# Nanobody changes at the surface of an HNH endonuclease motif protein

The surface covered by this nanobody was part helix and part loop, with tryptophans, a methionine and a valine set among polar and charged side chains. It belonged to our target, an HNH endonuclease signature motif containing protein from Actinomycetes. Every binding effect described here, like every structure, was predicted by computation and not measured.

Target sequence: MTASDRFWSKVAGDSVEQCWLWQAATNNFGYGRFSVPGRASGYVMAHRWAYEQMRADIPVQLVLDHLCQNPTCVNPWHLEPVSRRVNALRGRLWESEKTHCAQGHPYDNTNTRRTKRGHRACRTCTTEGVRRWRARQALLAP

Starting nanobody: QVQLQESGGGLVQAGGSLRLSCAASGSLSSPYVAGWYRQAPGKQREFVAISFDSFTKYAGSVKGRFTISRDNAKNTVYLQMNSLEPEDTAVYYCNVHHGNAEYWGQGTQVTVSA

This is the structural model for those sequences.
């Protein structure tokens, strides 16, 4: 069984234009990890491995930006080699264009709080988080 | 160095079939990605199909109707196009990624009349 056969067996996706989703182990940021047999160092990032197999070597100073915003995607045509600065700027722009938080609550005048760093925070999610934390503390009390 | 030449395009009525060929003039003895793309007038070039090692993937609009294949002994990539629709009208391009290089053919016109 080749490394390529093993790699693609861990990838889901039906069409050439959609995300090709890594189905095995990921790191804390959701990026896929591909075990490379015979290496004491262990793993490579799955999206980097796929890009280098199917498109080109990645210059050492560059990182891959997920144009689809899905860190488990390994479709090389959803990836662009960019500087770390460009990658960070694109992440902030993507966040600023959202109209709703991750839980679907709107970023309107009544539900939006700004952190000290200027990022938006959802008041509903904050309130629910505090309520859940308080409820958990009540359950843990003898 | 690899040069790619597409052939097999033409005019066909809806429901018909065509087989496109992409002959490579250089050596492709190592793993490579073969693909077909298309571009209709006034539109962006879009994916049609790719083949790499043992797997293939297709655009949703052509899945079940088109089949990519290759004959490595002849250095040739094929696209079998069945059940053609007027919306398939485009210039079709062969593409190969081999090593750190990307190669494109000059394209072949496919026209599907209603």
């Amino acid at each position: 069984m080749t490394a390529s056969d093993r790699f693609w067996s861990k990838v889901a996706g039906d069409s050439v234009e959609q995300c090709w989703l890594w189905q095995a182990a990921t790191n804390n940021f959701g990026y896929g990890r591909f075990s490379v047999p015979g290496r004491a160092s262990g793993y490579v990032m799955a999206h980097r491995w796929a890009y280098e197999q199917m498109r080109a070597d990645i210059p050492v100073q560059l990182v891959l930006d997920h144009l689809c915003q899905n860190p488990t995607c390994v479709n090389p045509w959803h990836l662009e080699p960019v500087s770390r600065r460009v990658n960070a700027l694109r992440g902030r722009l993507w966040e600023s264009e959202k109209t709703h938080c991750a839980q679907g609550h709107p970023y309107d005048n009544t539900n939006t709080r700004r952190t000290k760093r200027g990022h938006r925070a959802c008041r509903t999610c904050t309130t629910e988080g505090v309520r859940r934390w308080r409820a958990r503390q009540a359950l843990l009390a003898p | 160095q690899v040069q790619l030449q597409e052939s097999g395009g033409g005019l066909v009525q809806a429901g018909g079939s065509l087989r496109l060929s992409c002959a490579a003039s250089g050596s492709l003895s190592s793993p490579y990605v073969a693909g077909w793309y298309r571009q209709a007038p006034g539109k962006q070039r879009e994916f049609v199909a790719i083949s790499f090692d043992s797997f293939t993937k297709y655009a949703g609009s052509v899945k079940g109707r088109f089949t990519i294949s290759r004959d490595n002994a002849k250095n040739t990539v094929y696209l079998q196009m069945n059940s053609l629709e007027p919306e398939d009208t485009a210039v079709y391009y062969c593409n190969v990624h081999h090593g750190n290089a990307e190669y494109w053919g000059q394209g072949t016109q496919v026209t599907v009349s209603a």

Residues were numbered sequentially along each chain, without an antibody numbering scheme. At the start, the nanobody's CDR2 lay across the target's Trp8, Val16, Trp20 and Met54. CDR1 also touched Met54, CDR3 reached the target's Asp57 and Trp77, and the framework added contacts of its own. Each mutant was made from, and compared with, the best design so far, which we will call the baseline.

Mutant 1. Tyrosine in place of Phe55, with aspartate in place of Ala59, was predicted to be very damaging. Phe55 had rested against the target's Trp8, Trp20 and Met54, while Ala59 only grazed its Val16 and Glu17. The mutant could not be placed reliably. A hydroxyl in a greasy patch or an acid near Glu17 might have been responsible, and the starting design remained the baseline.

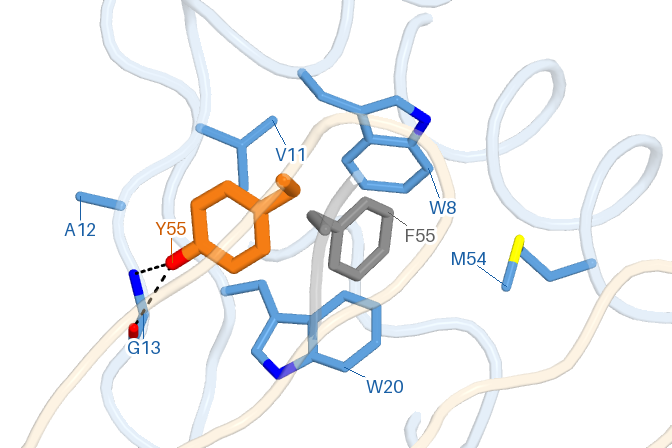
Tyrosine in place of Phe55, with the old side chain gray, the new one orange, and target residues including Trp8, Trp20 and Met54 blue. These views use one predicted model apiece and draw its polar contacts as dashes; the description keeps to bonds found in a majority of the models.

Mutant 2. Valine in place of Ile50 and glutamate in place of Asp53 gave a predicted gain. Position 50 stayed against the target's Val16 but traded Trp20 for Trp77, and the longer acid kept the hydrogen bond to target Ser4. Elsewhere, the nanobody's Tyr37 gained a hydrogen bond to Trp77, its His97 met target Arg55, and its Phe52 left target Trp8. Neither change could be credited alone, and both entered the baseline.

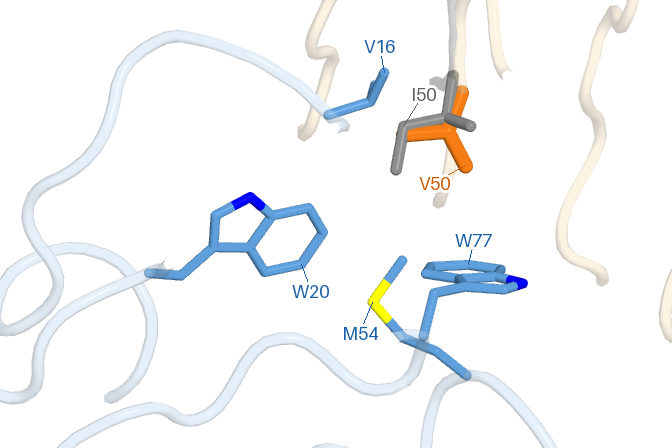
Valine in place of Ile50, beside target Val16, Trp20, Met54 and Trp77.

Mutant 3. With isoleucine in place of Lys57 and tyrosine in place of His97, the design scored far below the baseline. Lys57 had hydrogen-bonded to the backbone of target Gly13, and His97 had leaned on target Arg55. No dependable complex emerged, but an isoleucine side chain cannot donate a hydrogen bond, which offered one possible explanation.

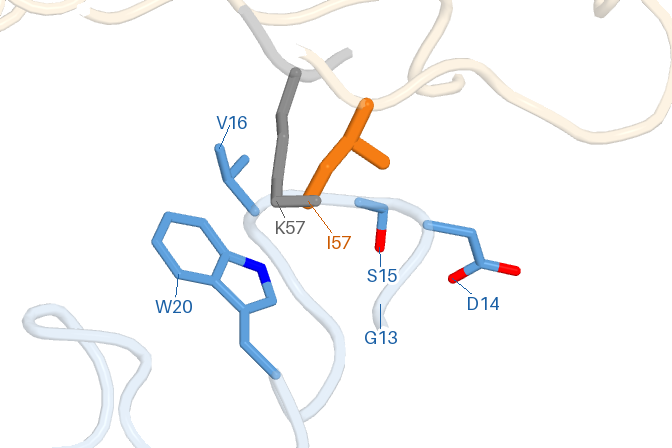
Isoleucine in place of Lys57, with target Gly13 through Val16 and Trp20.

Mutant 4. Proline in place of Tyr58, together with serine in place of Ala59, brought a large predicted loss. Locally, little moved: position 58 kept its backbone hydrogen bond with target Val16, and position 59 still only brushed that loop. Farther off, the nanobody's Tyr37 lost its bond to target Trp77, and its Asn100 lost packing and a hydrogen bond with target Asp57. Proline's rigidity may have shifted the fit, though serine was not ruled out.

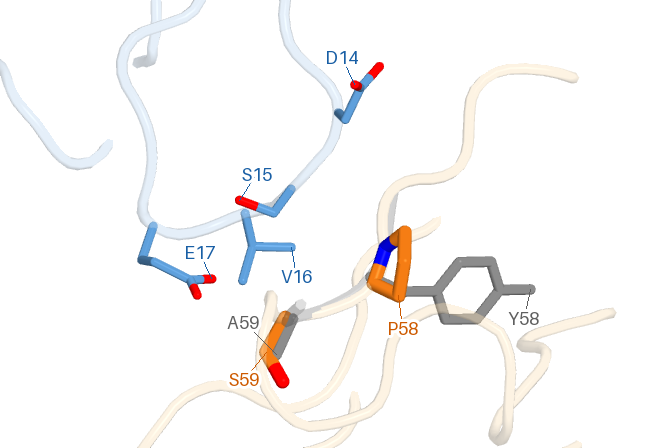
Proline in place of Tyr58 and serine in place of Ala59, along target Asp14 through Glu17.

Mutant 5. Alanine in place of Val50 and tryptophan in place of Asn100 made the nanobody much less likely to bind, by the model. Val50 had sat against the target's Val16 and Trp77, and Asn100 had hydrogen-bonded to both the backbone and side chain of target Asp57. The new arrangement was uncertain. Alanine may have left a gap, or tryptophan may have broken those paired bonds.

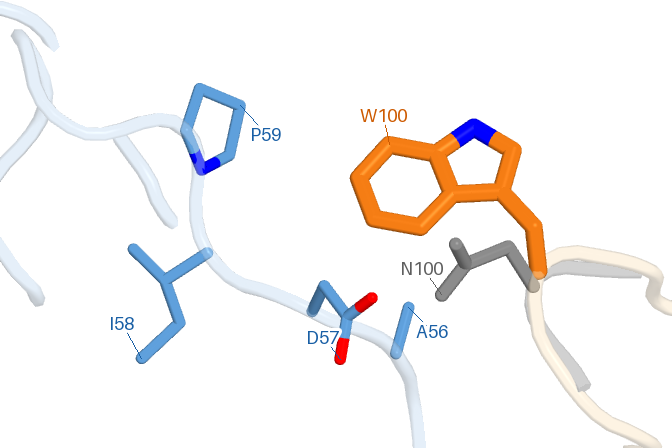
Tryptophan in place of Asn100, overlaid on the baseline's pose near target Ala56, Asp57, Ile58 and Pro59.

Mutant 6. Asparagine in place of Ser54 and aspartate in place of Tyr58 were predicted to be tolerated, with no real change. Where serine had scarcely reached target Asp5, asparagine formed a hydrogen bond. Position 58 kept its bond with target Val16, which ran between backbones and needed no aromatic ring. The baseline stood.

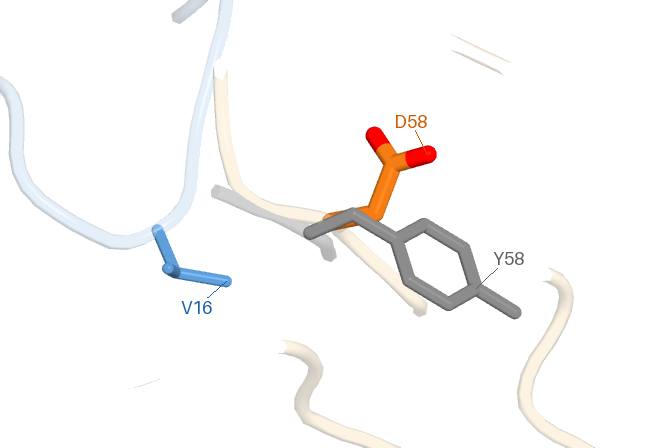
Aspartate in place of Tyr58, next to target Val16.

Mutant 7. The design with asparagine in place of Phe55 and threonine in place of Asn100 was expected to be a much weaker binder. Its position on the target was unresolved, so we could reason only from the old contacts. A small amide probably suited the target's Trp8, Trp20 and Met54 poorly, and threonine may have failed to reproduce the bonds to its Asp57.

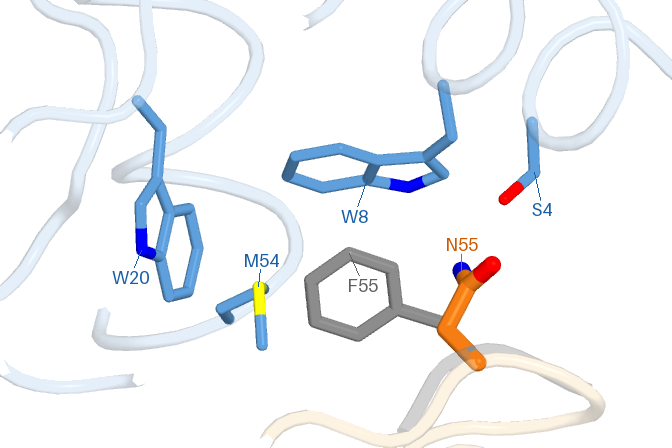
Asparagine in place of Phe55, overlaid on the baseline's pose near target Ser4, Trp8, Trp20 and Met54.

Mutant 8. Tryptophan in place of Phe52, paired with glycine in place of Asn100, scored far below the baseline. The larger ring kept the target's Gln53 and Met54, added its Ser4 and Trp8, and hydrogen-bonded to the Gln53 backbone. Glycine, however, gave up target Asp57 and merely skimmed Arg55 and Ala56. That loss may have outweighed anything tryptophan offered, although the two changes were not separated.

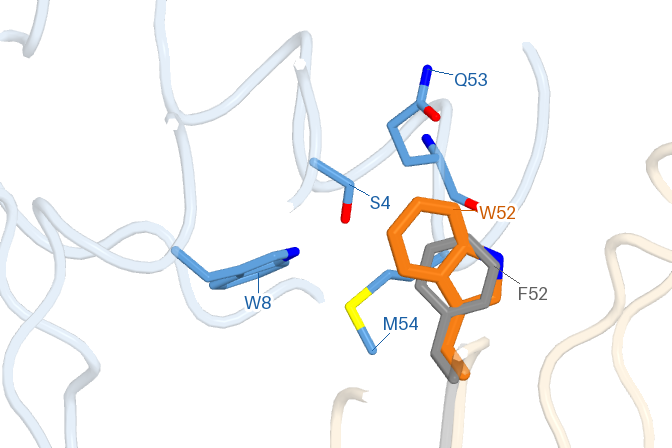
Tryptophan in place of Phe52, among target Ser4, Trp8, Gln53 and Met54.

Mutant 9. Leucine in place of Phe55, on its own, was predicted to be highly advantageous. Leucine retained the contacts with the target's Trp8 and Met54 and let go of its Trp20. Here the credit was unambiguous, yet the contacts did not explain the gain. Perhaps a branched aliphatic group settled into this hydrophobic patch more comfortably than the phenyl ring. Leu55 joined the baseline.

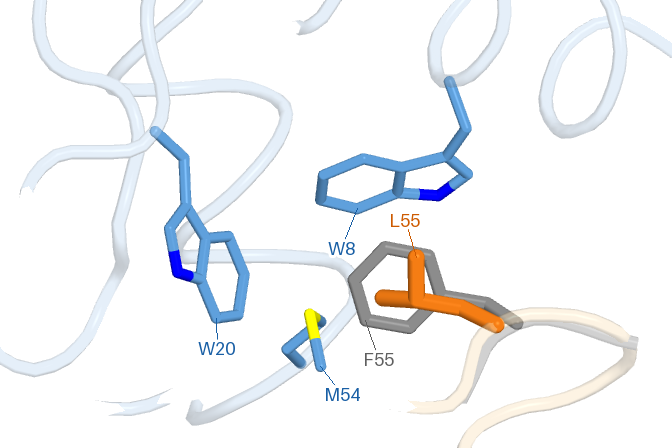
Leucine in place of Phe55, with target Trp8, Trp20 and Met54.

Mutant 10. Methionine in place of Tyr58 scored about level with the new baseline and was not kept. The main-chain hydrogen bond with target Val16 survived the exchange of a ring for a flexible chain, suggesting that this position worked mostly through its backbone.

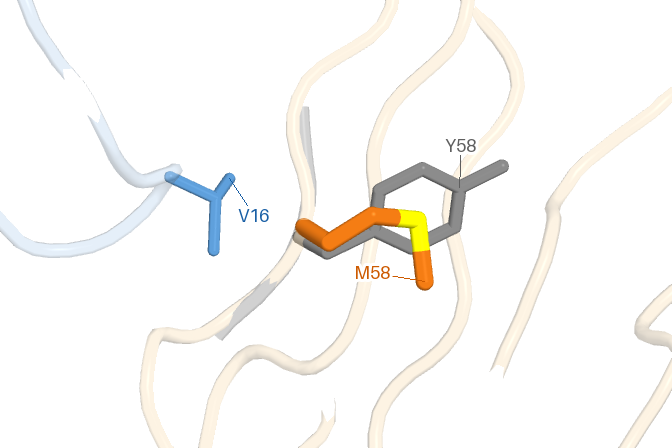
Methionine in place of Tyr58, beside target Val16.

Mutant 11. Histidine in place of Ser54 produced neither a predicted gain nor a loss, and the baseline stayed. A glancing contact with target Asp5 became a hydrogen bond, as it had with asparagine. Such a bond may do little more than replace those that both partners would make with water.

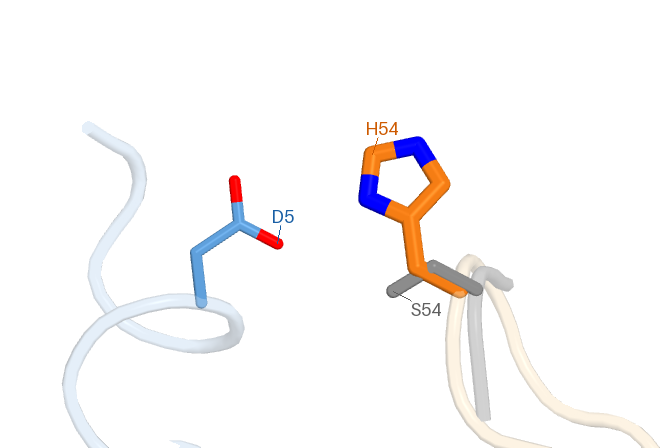
Histidine in place of Ser54, near target Asp5.

Mutant 12. Leucine in place of both Phe52 and Ala59 left the nanobody about as likely to bind, by the model. Leu52 kept target Met54 but lost Gln53, and Leu59 hardly engaged the target's loop from Ser15 to Glu17. The nanobody's Val33 also came away from target Trp77, and its Lys57 from target Val16. Those contacts seemed dispensable here, but neither change was carried forward.

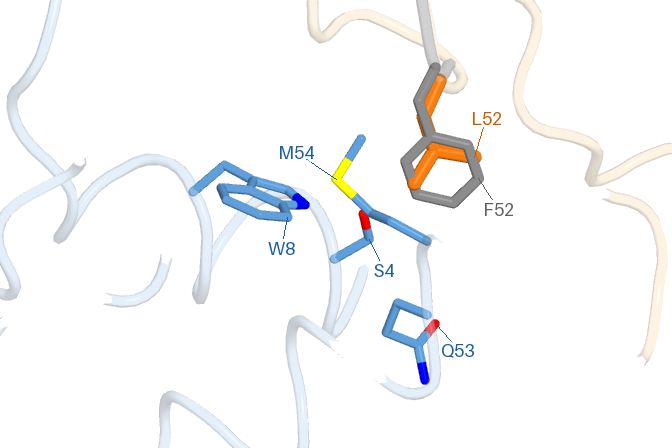
Leucine in place of Phe52, with target Ser4, Trp8, Gln53 and Met54.

Mutant 13. Threonine in place of both Val33 and Tyr58 was expected to give a stronger binder. In CDR1, Thr33 preserved valine's packing against the target's Met54 and Trp77 and added a hydrogen bond to the Met54 backbone. Thr58 simply maintained the backbone bond with target Val16. Threonine supplies a hydroxyl within nearly the shape of valine, an appealing explanation at position 33, though the gain belonged to the pair. Both entered the baseline.

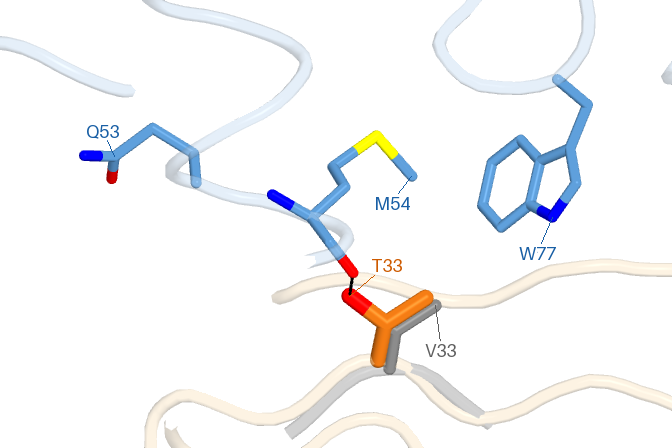
Threonine in place of Val33, beside target Gln53, Met54 and Trp77.

Mutant 14. Methionine in place of Phe52, with tyrosine back in place of Thr58, was predicted to be severely damaging. Phe52 had lain against the target's Gln53 and Met54, and the mutant yielded no trustworthy structure for comparison. Tyr58 had made the same backbone bond as Thr58 in earlier baselines, so suspicion fell more on methionine, whose flexible chain may have packed less firmly.

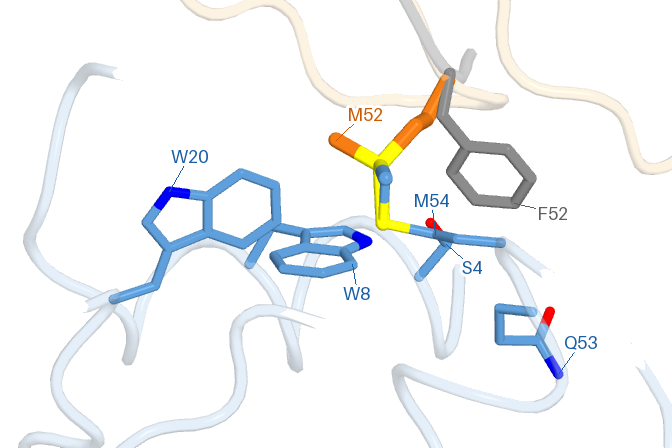
Methionine in place of Phe52, among target residues including Trp8, Gln53 and Met54.

Mutant 15. Tyrosine in place of both Thr58 and His97 was predicted to be tolerated, without improving on the baseline. Position 58 held its backbone bond. Tyr97 kept histidine's contact with target Arg55, added a hydrogen bond to it and reached target Trp77, while the nanobody's Asn100 picked up target Ala56. Looking back, this made isoleucine at 57 the likelier problem in mutant 3.

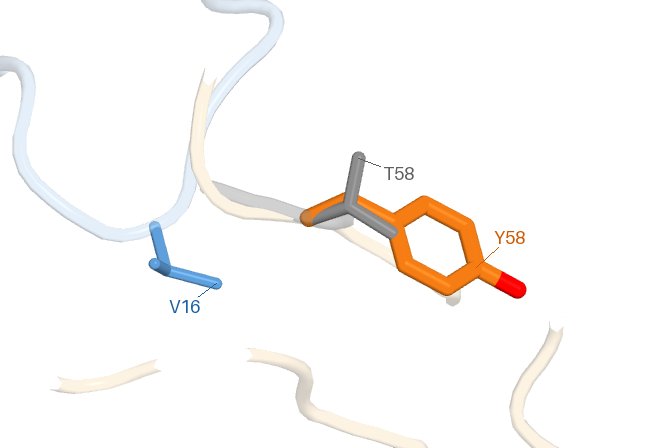
Tyrosine in place of Thr58, next to target Val16.

Mutant 16. Leucine in place of Lys57 and tyrosine in place of Thr58 led to a large predicted loss. Leucine retained the target's Ser15 and Trp20 and added its Asp14 and Val16, but the hydrogen bond to the Gly13 backbone disappeared. Tyr58 kept its usual bond, and the nanobody's Lys63 gained one to the backbone of target Asp14. The added contacts apparently could not make up for losing Gly13.

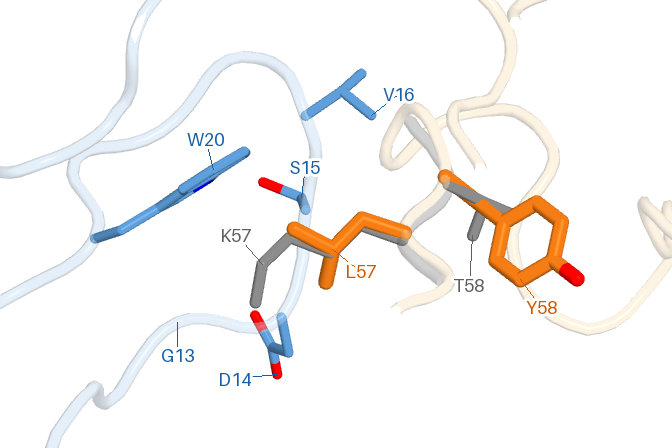
Leucine in place of Lys57 and tyrosine in place of Thr58, with target Gly13 through Val16 and Trp20.

Mutant 17. With tyrosine in place of both Phe52 and Thr58, the design scored about even with the baseline. Tyr52 stayed against the target's Gln53 and Met54 and hydrogen-bonded to both the backbone and side chain of Gln53. Position 58 bonded as before, while the nanobody's Lys57 slipped off target Ser15. Extra hydrogen bonds again brought no net predicted benefit, and the baseline held.

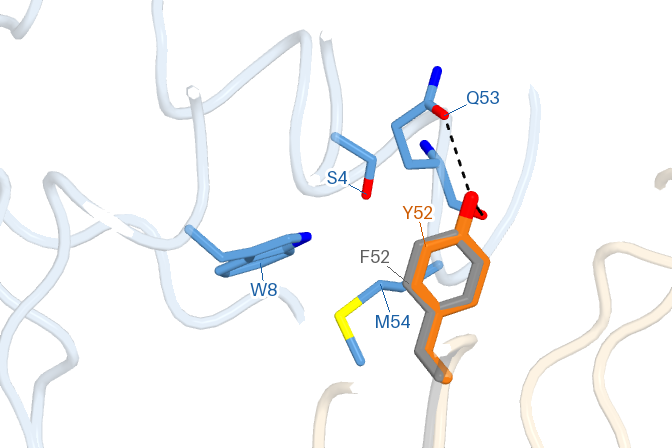
Tyrosine in place of Phe52, near target Ser4, Trp8, Gln53 and Met54.

Mutant 18. Tryptophan in place of both Leu55 and Lys57 was predicted to be neutral and was not adopted. Trp55 kept target Trp8 but lost Met54. Trp57 spread over the target's Trp8, Asp14, Val16, Trp20 and Met54 while preserving the hydrogen bond to Gly13. The nanobody's Thr58 gained a backbone bond with target Asp14, and its Val50 left Val16. Tryptophan, like lysine, can donate a hydrogen bond, so position 57 seemed to need a donor more than a charge.

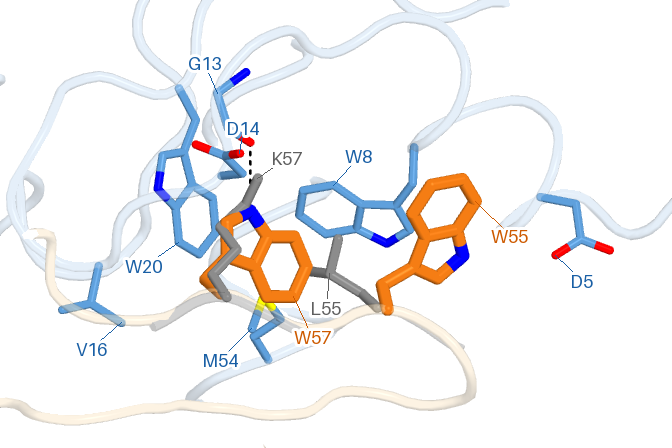
Tryptophan in place of Leu55 and Lys57, among target residues including Trp8, Gly13, Trp20 and Met54.

The best design overall was mutant 13, which was expected to be a much stronger binder than the starting nanobody. It carried threonine in place of Val33, valine in place of Ile50, glutamate in place of Asp53, leucine in place of Phe55 and threonine in place of Tyr58, and its interface was modelled with confidence.

Final nanobody: QVQLQESGGGLVQAGGSLRLSCAASGSLSSPYTAGWYRQAPGKQREFVAVSFESLTKTAGSVKGRFTISRDNAKNTVYLQMNSLEPEDTAVYYCNVHHGNAEYWGQGTQVTVSA

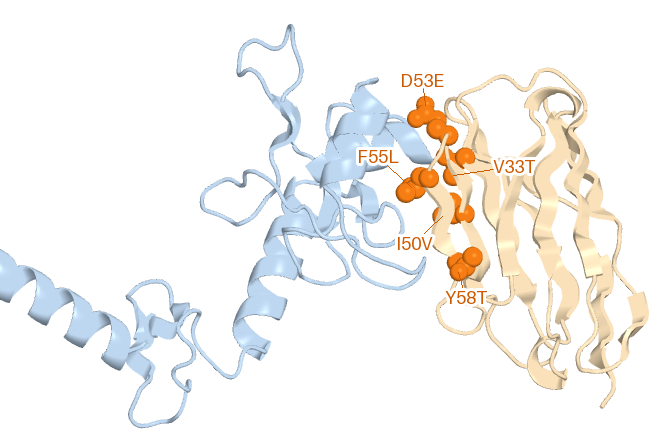
The whole final complex, with the target pale blue, the nanobody pale orange, and side chains that differ from the start as orange spheres.

So what did this target want from a binder? The predictions favored hydrophobic cover for its hydrophobic residues: the nanobody's Phe47 and Val50 on target Val16 and Trp77, and leucine at 55 on target Trp8 and Met54, the only gain traced to a single change. At nanobody position 52, leucine or tyrosine could stand in for phenylalanine. At 33, the favored design had a small side chain that could both pack and hydrogen-bond.

Around that core, the predictions favored a donor at nanobody position 57 for the target's Gly13 backbone, and asparagine at 100 for its Asp57. The nanobody's Tyr37, Glu53, Gly60 and Lys63 added polar links to the target's Trp77, Ser4, Glu17 and Asp14, respectively. Position 58 bonded through its backbone and accepted varied side chains, while extra hydrogen bonds from 52, 54 or 97 brought no evident advantage.

The predictions argued against aliphatic residues at 57, replacing Asn100, tyrosine or asparagine at 55, proline at 58 and methionine at 52, and possibly against alanine at 50 and aspartate at 59. Each of those warnings came from a mutant with two changes, so each remained an inference.